User: The target is an MSMEG_6728 family protein from Actinomycetes, and the binder is a nanobody of 112 residues, with each chain numbered sequentially from its first residue.
Target sequence: MQTFLPVPDLRASARALDSKRLGKQRIETLQIMRALTVPGYGWQHHPAVRMWRGYRPAVMAYQRETCDAWTDRGYADTCLEKTEAALALDPEDAAR
Starting nanobody: EVQLVESGGGLVQAGGSLRLSCVASGIDKMSSLMAWYRQPPGNERDWVAYILSSTQKYADSVKGRFTVSRDNAKNTLYLQMNSLEPEDTATYYCFDYSRVIWGQGTLVTVSS

Here is the predicted structure of the unmutated complex.
């Protein structure tokens, strides 16, 4: 379960995770963004989703850092673009 | 240090065209999702268009008149604005959603 507050150093937070946790975090962050933007997504009542409602830019910024840390370790990543696609479903709110 | 710098704004008569550019520096590769926003004088910043890789989407008010595109080799995002109307007058900004970075903006003024 992802439980974090907005942290000034999202990069350091992402890079402190071991590879197993980092991999899981990227997937959960994608699921959170989908729950925030896709009507009827199954996670919408999940405590992590309620915690992040109204903070889409912070979720997106954190995902950038987790996915970059992942690829810097030599792994392939598809979560970043998928998360961007979910964010883009509602572009009027995406920059707020 | 990552920066976005817009250019190409200016004064144009209604019916005219302009092309805006947004150059990304300090990174190897632009994000897959990039956008243009605009802020009319005295108003809130409004979404104009995005490009996600090669897929574009537009606000209803600019659809058919504006085209967003990118040149990954130059780390540059473009906005081609045709058939400009006075209501298009605004400061135009590019935005990187995942890095949460705004450019400083370029002013477009459309006179009648």
């Amino acid at each position: 379960m992802q439980t974090f507050l907005p942290v000034p150093d999202l990069r350091a937070s992402a890079r402190a995770l071991d590879s197993k946790r980092l991999g899981k975090q990227r997937i959960e962050t994608l699921q959170i963004m989908r729950a925030l933007t896709v009507p009827g997504y199954g996670w919408q009542h999940h405590p992590a989703v309620r915690m992040w409602r109204g903070y889409r830019p912070a979720v997106m910024a954190y995902q950038r850092e987790t996915c970059d840390a992942w690829t810097d370790r030599g792994y392939a990543d598809t979560c970043l673009e998928k998360t961007e696609a979910a964010l883009a479903l509602d572009p009027e709110d995406a920059a707020r | 240090e990552v920066q976005l710098v817009e250019s190409g704004g200016g004064l144009v008569q209604a019916g005219g065209s302009l092309r805006l550019s947004c150059v990304a520096s300090g990174i190897d590769k632009m994000s897959s999702l990039m956008a243009w926003y605009r802020q009319p004088p005295g108003n809130e910043r409004d979404w104009v268009a995005y490009i996600l890789s090669s897929t574009q989407k537009y606000a209803d008010s600019v659809k058919g008149r504006f085209t967003v595109s990118r040149d990954n080799a130059k780390n540059t995002l473009y906005l081609q604005m045709n058939s400009l109307e006075p209501e298009d007058t605004a400061t135009y900004y590019c935005f990187d959603y995942s890095r949460v970075i705004w450019g400083q903006g370029t002013l477009v003024t459309v006179s009648s």
Where on the target does it sit, and what does the surface there look like?

Reply: It sits on two stretches of helix, P57 to R64 and L80 to A88, and on the loop from P91 to R96. The surface is mixed: the target's E81, E84 and E92 are acidic, R64 and R96 are basic, and M60, L87, A88, P91 and A95 offer greasy patches. In the starting nanobody, S31 and S32 of CDR1 and S98 of CDR3 work near the charged residues, while Y50, L52, F95 and Y97 cover greasier ground. Every structure and every verdict on binding here comes out of a computer model; none has been measured. The starting design is the first parent, and a substitution is carried forward only if its variant is predicted to beat the parent.

User: Take S98→W, in CDR3. How does that variant stack up against the parent on binding?

Reply: Behind it, by a wide margin, in the predictions. In the parent, S98 hydrogen-bonds to the target's R64 and rests against M60 and R64. For W98 the model finds no placement it trusts, so there are no new contacts to read. One inference is that a bulky ring system does not fit where a small serine sat. The parent keeps S98.

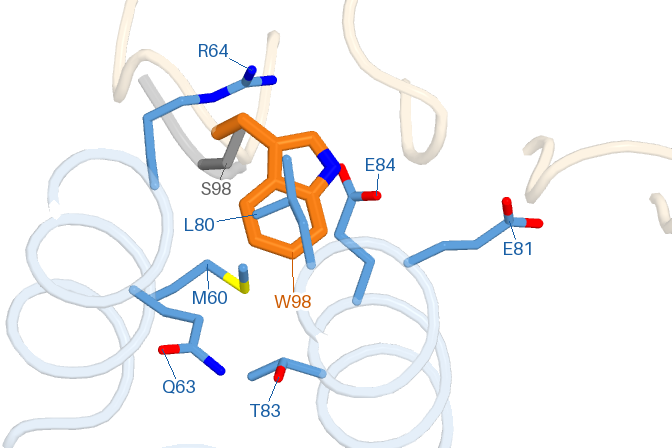
Close-up of S98→W laid onto the parent's pose, with the old side chain gray, the new one orange and target residues, including M60, R64, L80 and E84, in blue. In every panel, a dashed line is a polar contact in that particular model; the text follows the consensus of the predictions, so the two can differ.

User: Next, L33→V in CDR1. Stronger binder, weaker binder, or no change?

Reply: Stronger binder, as predicted. V33 keeps what L33 had: a hydrogen bond from its backbone to the target's E84, and contact with E84 and A88. Elsewhere, S32 gains hydrogen bonds to E81 and, through its backbone, to E84, and W47's backbone gains one to E92. S31 loses its bond to R64, and Y37 and S98 each lose a contact. The valine's own contacts don't explain the gain; the slimmer side chain may let its neighbors settle better. V33 is carried forward into the new parent.

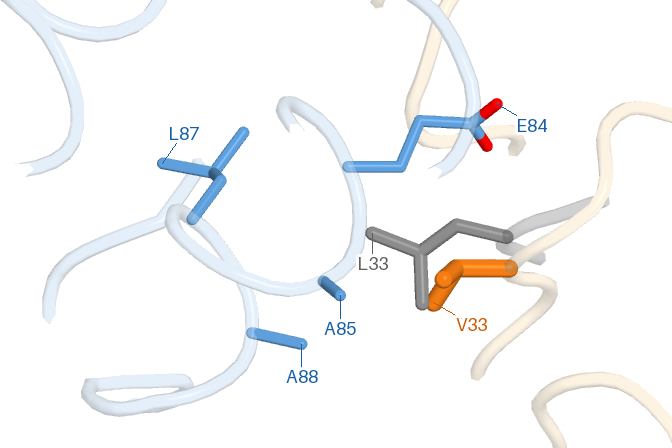
Close-up of L33→V, with the target's E84, A85, L87 and A88.

User: Now R99→S in CDR3, where the arginine lies near the target's R64, another positive charge. Would this variant give me a better binder than I have now?

Reply: No, a worse binder is expected. R99 lies along R64 despite the matching charges, and S99 only grazes it. S32's hydrogen bond to E81 and S98's to R64 also disappear. Presumably the arginine's length is worth more than relief from the charge clash. R99 stays.

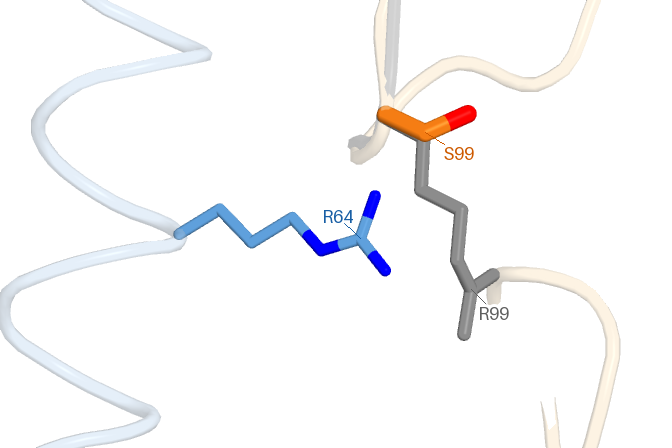
Close-up of R99→S beside the target's R64.

User: What about two neighbors in CDR3 together, Y97→M and S98→Y? Is binding to the target improved over the parent?

Reply: No, predicted binding declines, and heavily. In the parent, Y97 covers the target's L87, A88 and A94, while S98 hydrogen-bonds to R64 and touches L80 and E84. The model places neither M97 nor Y98 reliably. Another large ring at 98 may again be too bulky, but the pair cannot show which substitution does the damage. The parent is unchanged.

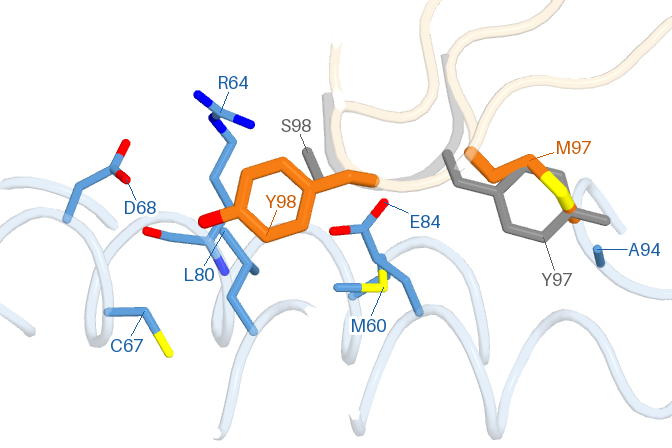
Close-up of Y97→M and S98→Y laid onto the parent's pose, with target residues including M60, R64, L80, E84 and A94.

User: And V33→N in CDR1 with S98→F in CDR3? Does that pair represent an improvement?

Reply: No, a regression, and a large one by the model's reckoning. V33 had its backbone bond to the target's E84 and its contact with E84 and A88; S98 had its bond to R64. Neither N33 nor F98 gets a dependable placement. Asparagine is polar where valine was greasy, and phenylalanine is bulky where serine was small, so either could plausibly be at fault. Both positions stay as they were.

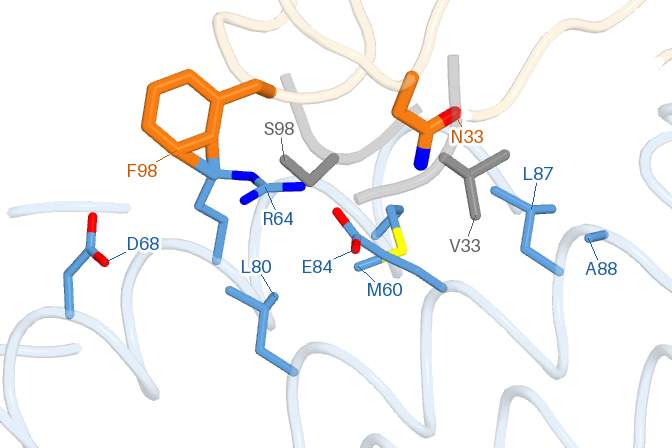
Close-up of V33→N and S98→F, with target residues including R64, L80, E84, L87 and A88.

User: Try Y50→T in CDR2 with F95→W in CDR3. How does it compare with the parent?

Reply: Well behind it, on the computed ranking. Y50 spans the target's A88 and P91; T50 just brushes A88. W95 still rests on A95, as F95 did. S32 loses its bond to E81 and W47 its contacts with E92, while S98's backbone gains a bond to R64. Threonine is probably too small to cover the tyrosine's ground, though the tryptophan's share is unknown. Neither substitution is kept.

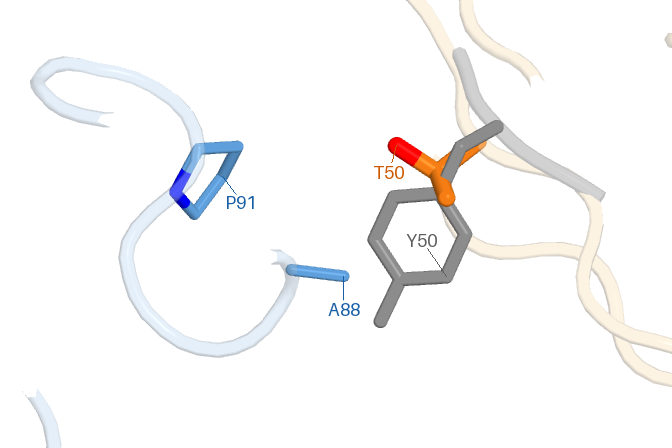
Close-up of Y50→T, with the target's A88 and P91.

User: S31→K in CDR1 puts a positive charge near the target's E84. Which bin: stronger, weaker, or no change?

Reply: Weaker binder, by a large predicted margin. In the parent, S31 hydrogen-bonds to E84. Opposite charges might have been expected to help, yet the model cannot place K31 with any assurance. The contacts don't say why. S31 stays.

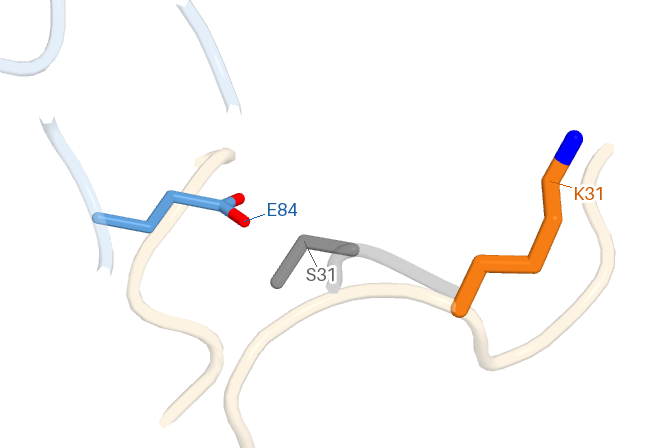
Close-up of S31→K, with the target's E84.

User: Then S31→G together with Y97→A. Would that be a better binder than the present one?

Reply: No, a much worse binder is predicted. G31 holds nothing on the target, where S31 had its bond to E84. Y97 had covered L87, A88 and A94; A97 touches only E84. The whole nanobody moves on the surface: Y37 now bonds to the backbones of A88 and L89, and S32 loses its contacts with E81 and E84. Losing the large ring at 97 may be what loosens the fit, but the pair leaves that open. The parent stands.

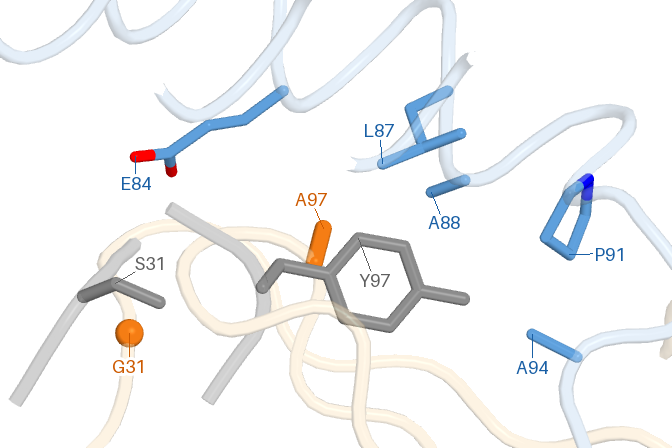
Close-up of S31→G and Y97→A, with the target's E84, L87, A88, P91 and A94.

User: Back in CDR3, R99→G with V100→I. Has binding improved?

Reply: No, binding is predicted to decline. G99 scarcely meets the target's R64, which R99 lay against. I100 rests on P57 and M60 just as V100 did, and S32 loses its bond to E81. Glycine has no side chain to reach R64, which fits the result for serine at 99, though the isoleucine could contribute. Both revert.

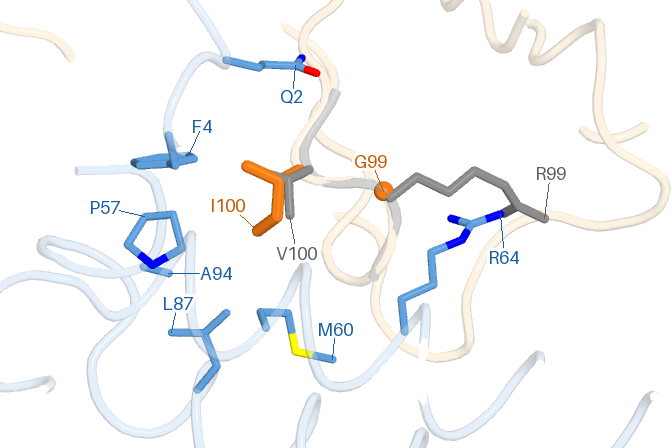
Close-up of R99→G and V100→I, with target residues including P57, M60, R64, L87 and A94.

User: F95→N, also in CDR3, swaps an aromatic ring for a polar side chain. Is it an improvement?

Reply: No; predicted binding is neither better nor worse. F95 rests on the target's A95, and N95 has no lasting contact at all. The phenylalanine's touch on A95 probably counts for little in the model. With no gain to keep, F95 remains in the parent.

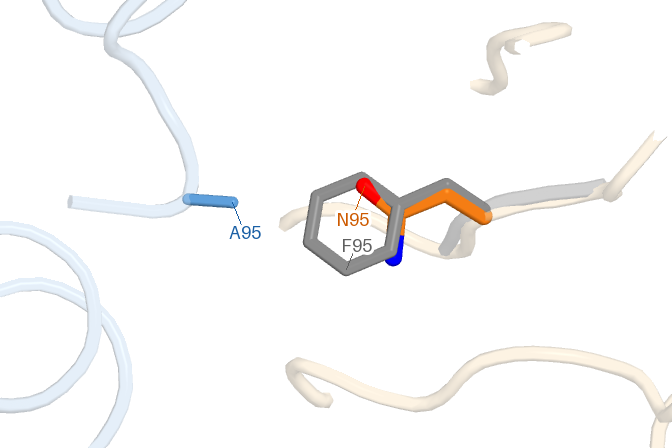
Close-up of F95→N beside the target's A95.

User: How about L52→W in CDR2 with R99→D in CDR3? Ahead of the parent or behind?

Reply: Far behind it, in the model's view. L52 covers the target's E81 and A85, and R99 lies along R64. The model cannot settle W52 or D99 into a trustworthy position. Aspartate brings a charge opposite to R64's, but that does not rescue the pair. The contacts can't divide the blame, and neither change is kept.

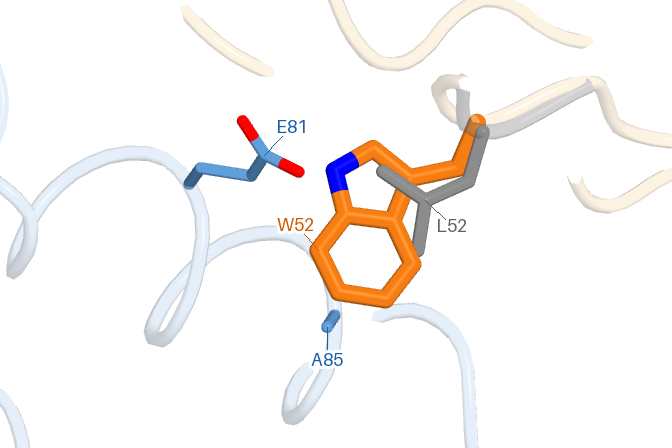
Close-up of L52→W laid onto the parent's pose, with the target's E81 and A85.

User: Now Y97→F with V100→Q, both in CDR3. Stronger, weaker, or no change?

Reply: Stronger binder, the model predicts. F97 keeps the tyrosine's contacts with the target's L87, A88 and A94. Q100 still rests on P57 and M60, and adds a side-chain hydrogen bond to the backbone of A94 and a backbone hydrogen bond to R96. W47 gives up some contact with E92. Glutamine's added polar reach is a plausible source of the gain, but the two arrived together. Both are carried forward, so the parent now has V33, F97 and Q100.

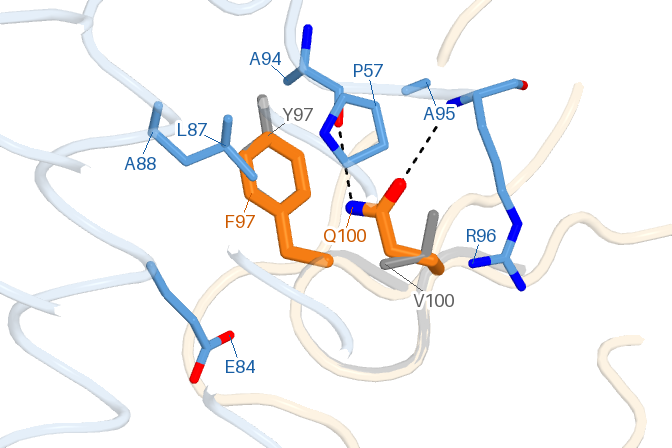
Close-up of Y97→F and V100→Q, with target residues including P57, L87, A88, A94 and R96.

User: From that parent, S32→V in CDR1 with Y50→M in CDR2. A better binder than I have now?

Reply: No, a worse one by prediction. S32 hydrogen-bonds to the target's E81; V32 still touches E81 and keeps the backbone bond to E84, but the side-chain bond is gone. M50 holds the tyrosine's contacts with A88 and P91. V33 regains A88, while L52 loses E81. Valine cannot hydrogen-bond through its side chain, which may account for part of the drop. Both revert.

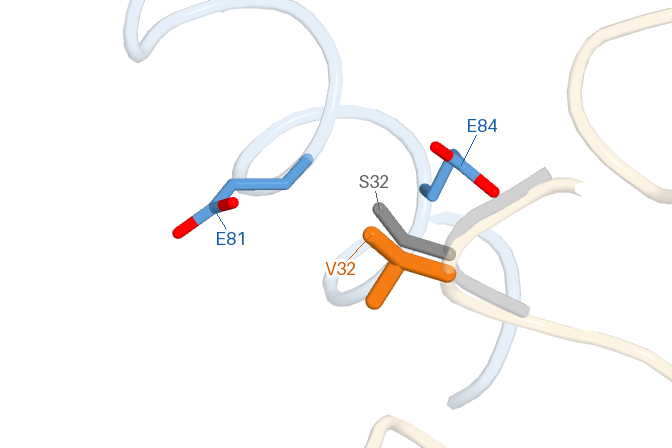
Close-up of S32→V, with the target's E81 and E84.

User: L52→N in CDR2, with F97→Y putting the earlier tyrosine back in CDR3. Is binding improved?

Reply: No, it is expected to decline sharply. N52 loses the leucine's contacts with the target's E81 and A85. Y97 keeps all of F97's, and S31 gains a hydrogen bond to E84. Since tyrosine served at 97 in earlier parents, the polar asparagine is the likelier culprit, though this pair can't prove it. L52 and F97 stay.

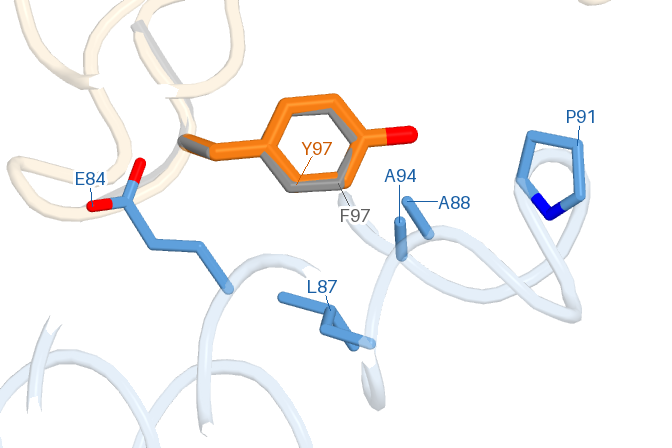
Close-up of F97→Y, with the target's E84, L87, A88, P91 and A94.

User: S32→L in CDR1 with Q100→A in CDR3: an improvement in binding?

Reply: No, a marked regression in the predictions. L32 loses the side-chain bond to the target's E81, as valine did, while keeping the backbone bond to E84. A100 touches only P57, giving up M60 and the bonds to A94 and R96. S31, V33 and W47 pick up contacts, but Y37, L52 and S98 each lose one. Both new side chains lack polar groups, a likely handicap here, and their shares can't be separated. The parent holds.

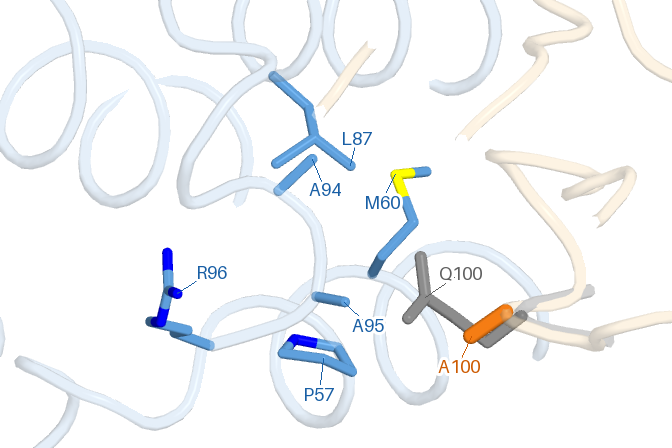
Close-up of Q100→A, with the target's P57, M60, L87, A94, A95 and R96.

User: And Q100→A with F95→W instead? Where does that land against the parent?

Reply: Behind again, and far behind, as modelled. W95 sits on the target's A95 just as F95 did. A100 again keeps P57 but loses M60, A94 and R96, while S31 gains a bond to E84. Alanine cannot replace glutamine's side-chain hydrogen bond, which may explain much of the fall, but tryptophan isn't cleared. Neither is kept.

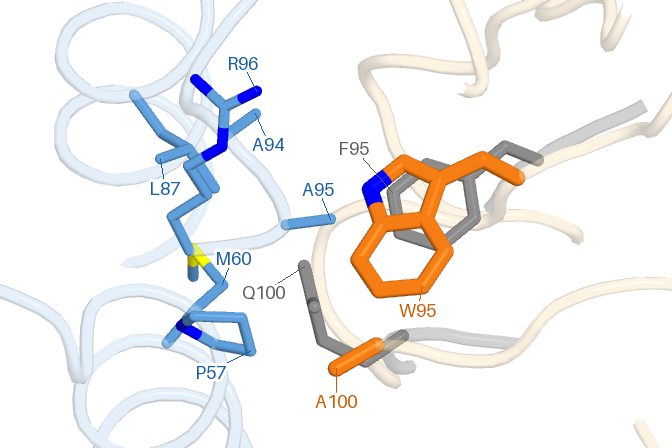
Close-up of F95→W and Q100→A, with the target's P57, M60, L87, A94, A95 and R96.

User: S31→L, alone in CDR1. Which bin does it go in?

Reply: Weaker binder, by a large computed margin. In this parent S31 only skims the target's R64 and E84, and L31 touches nothing steadily. The binder's K29 gains a hydrogen bond to T71 and a salt bridge with D72, but S32 loses its bond to E81 and its backbone bond to E84, gaining only a side-chain bond to E84. As with lysine, a side chain much larger than serine may disturb this part of CDR1. S31 stays.

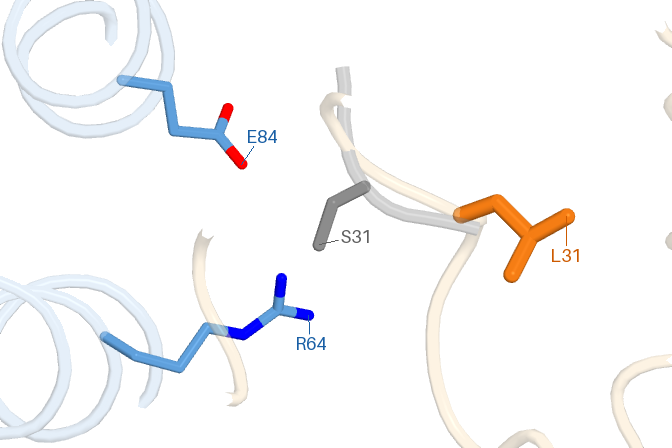
Close-up of S31→L, with the target's R64 and E84.

User: V33→N by itself, then. Would that beat the parent?

Reply: No, a far worse binder is predicted. V33 bonds to the target's E84 through its backbone and rests against it; N33 gets no placement the model stands behind. With asparagine now isolated, a polar side chain looks poorly suited to this spot. V33 stays.

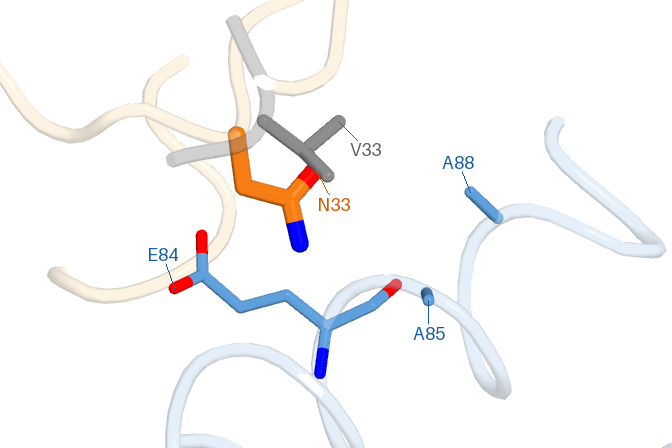
Close-up of V33→N laid onto the parent's pose, with the target's E84, A85 and A88.

User: And R99→D by itself, which sets a negative charge near R64. Has binding improved?

Reply: No, predicted binding falls steeply. D99 makes no lasting contact with the target, where R99 lay along R64. S32 loses its bond to E81, and L52 its contact with A85. Serine, glycine and aspartate are all much shorter than arginine, so reach seems to matter more here than charge. R99 stays.

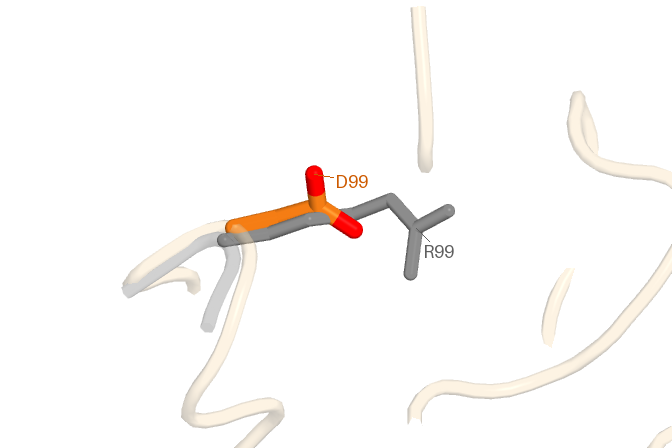
Close-up of R99→D, with the old binder laid onto the new pose and no target residue close enough to be drawn.

User: So which design comes out on top?

Reply: The parent with L33→V, Y97→F and V100→Q, which is predicted to bind better than the starting nanobody, with a confidently modelled interface.
Final nanobody: EVQLVESGGGLVQAGGSLRLSCVASGIDKMSSVMAWYRQPPGNERDWVAYILSSTQKYADSVKGRFTVSRDNAKNTLYLQMNSLEPEDTATYYCFDFSRQIWGQGTLVTVSS

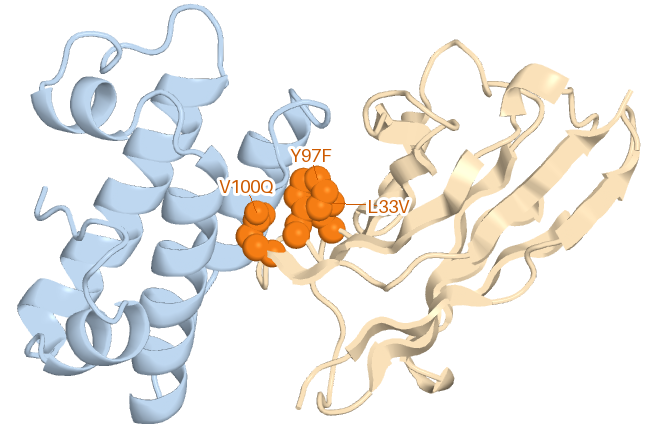
The whole final complex, target pale blue and binder pale orange, with the side chains that differ from the start shown as orange spheres.

User: What does this target want from a binder?

Reply: In CDR1, the predictions favor a small serine at 31, since lysine and leucine each cost a lot alone. They favor serine at 32, where its side chain can bond to the target's E81; valine and leucine lost that bond, though only in pairs. At 33 they favor a compact, greasy valine over leucine, and clearly over asparagine.

In CDR3, position 98 wants something small: tryptophan failed badly alone, and tyrosine and phenylalanine did so in pairs. Position 99 wants arginine's length along R64, despite the like charges. An aromatic ring at 97 suits the greasy patch of L87, A88 and A94, and glutamine at 100 links P57 and M60 to the loop at A94 and R96; the evidence for both comes from paired substitutions. Position 95 is more forgiving, since asparagine did about as well as phenylalanine.

In CDR2, the safer choices are leucine at 52 and a large side chain at 50, again on paired evidence. Y37, W47 and W102 also touch the target but were never varied, so their worth is untested. Above all, the predictions advise against bulk at 31 or 98, a polar side chain at 33, and a short one at 99.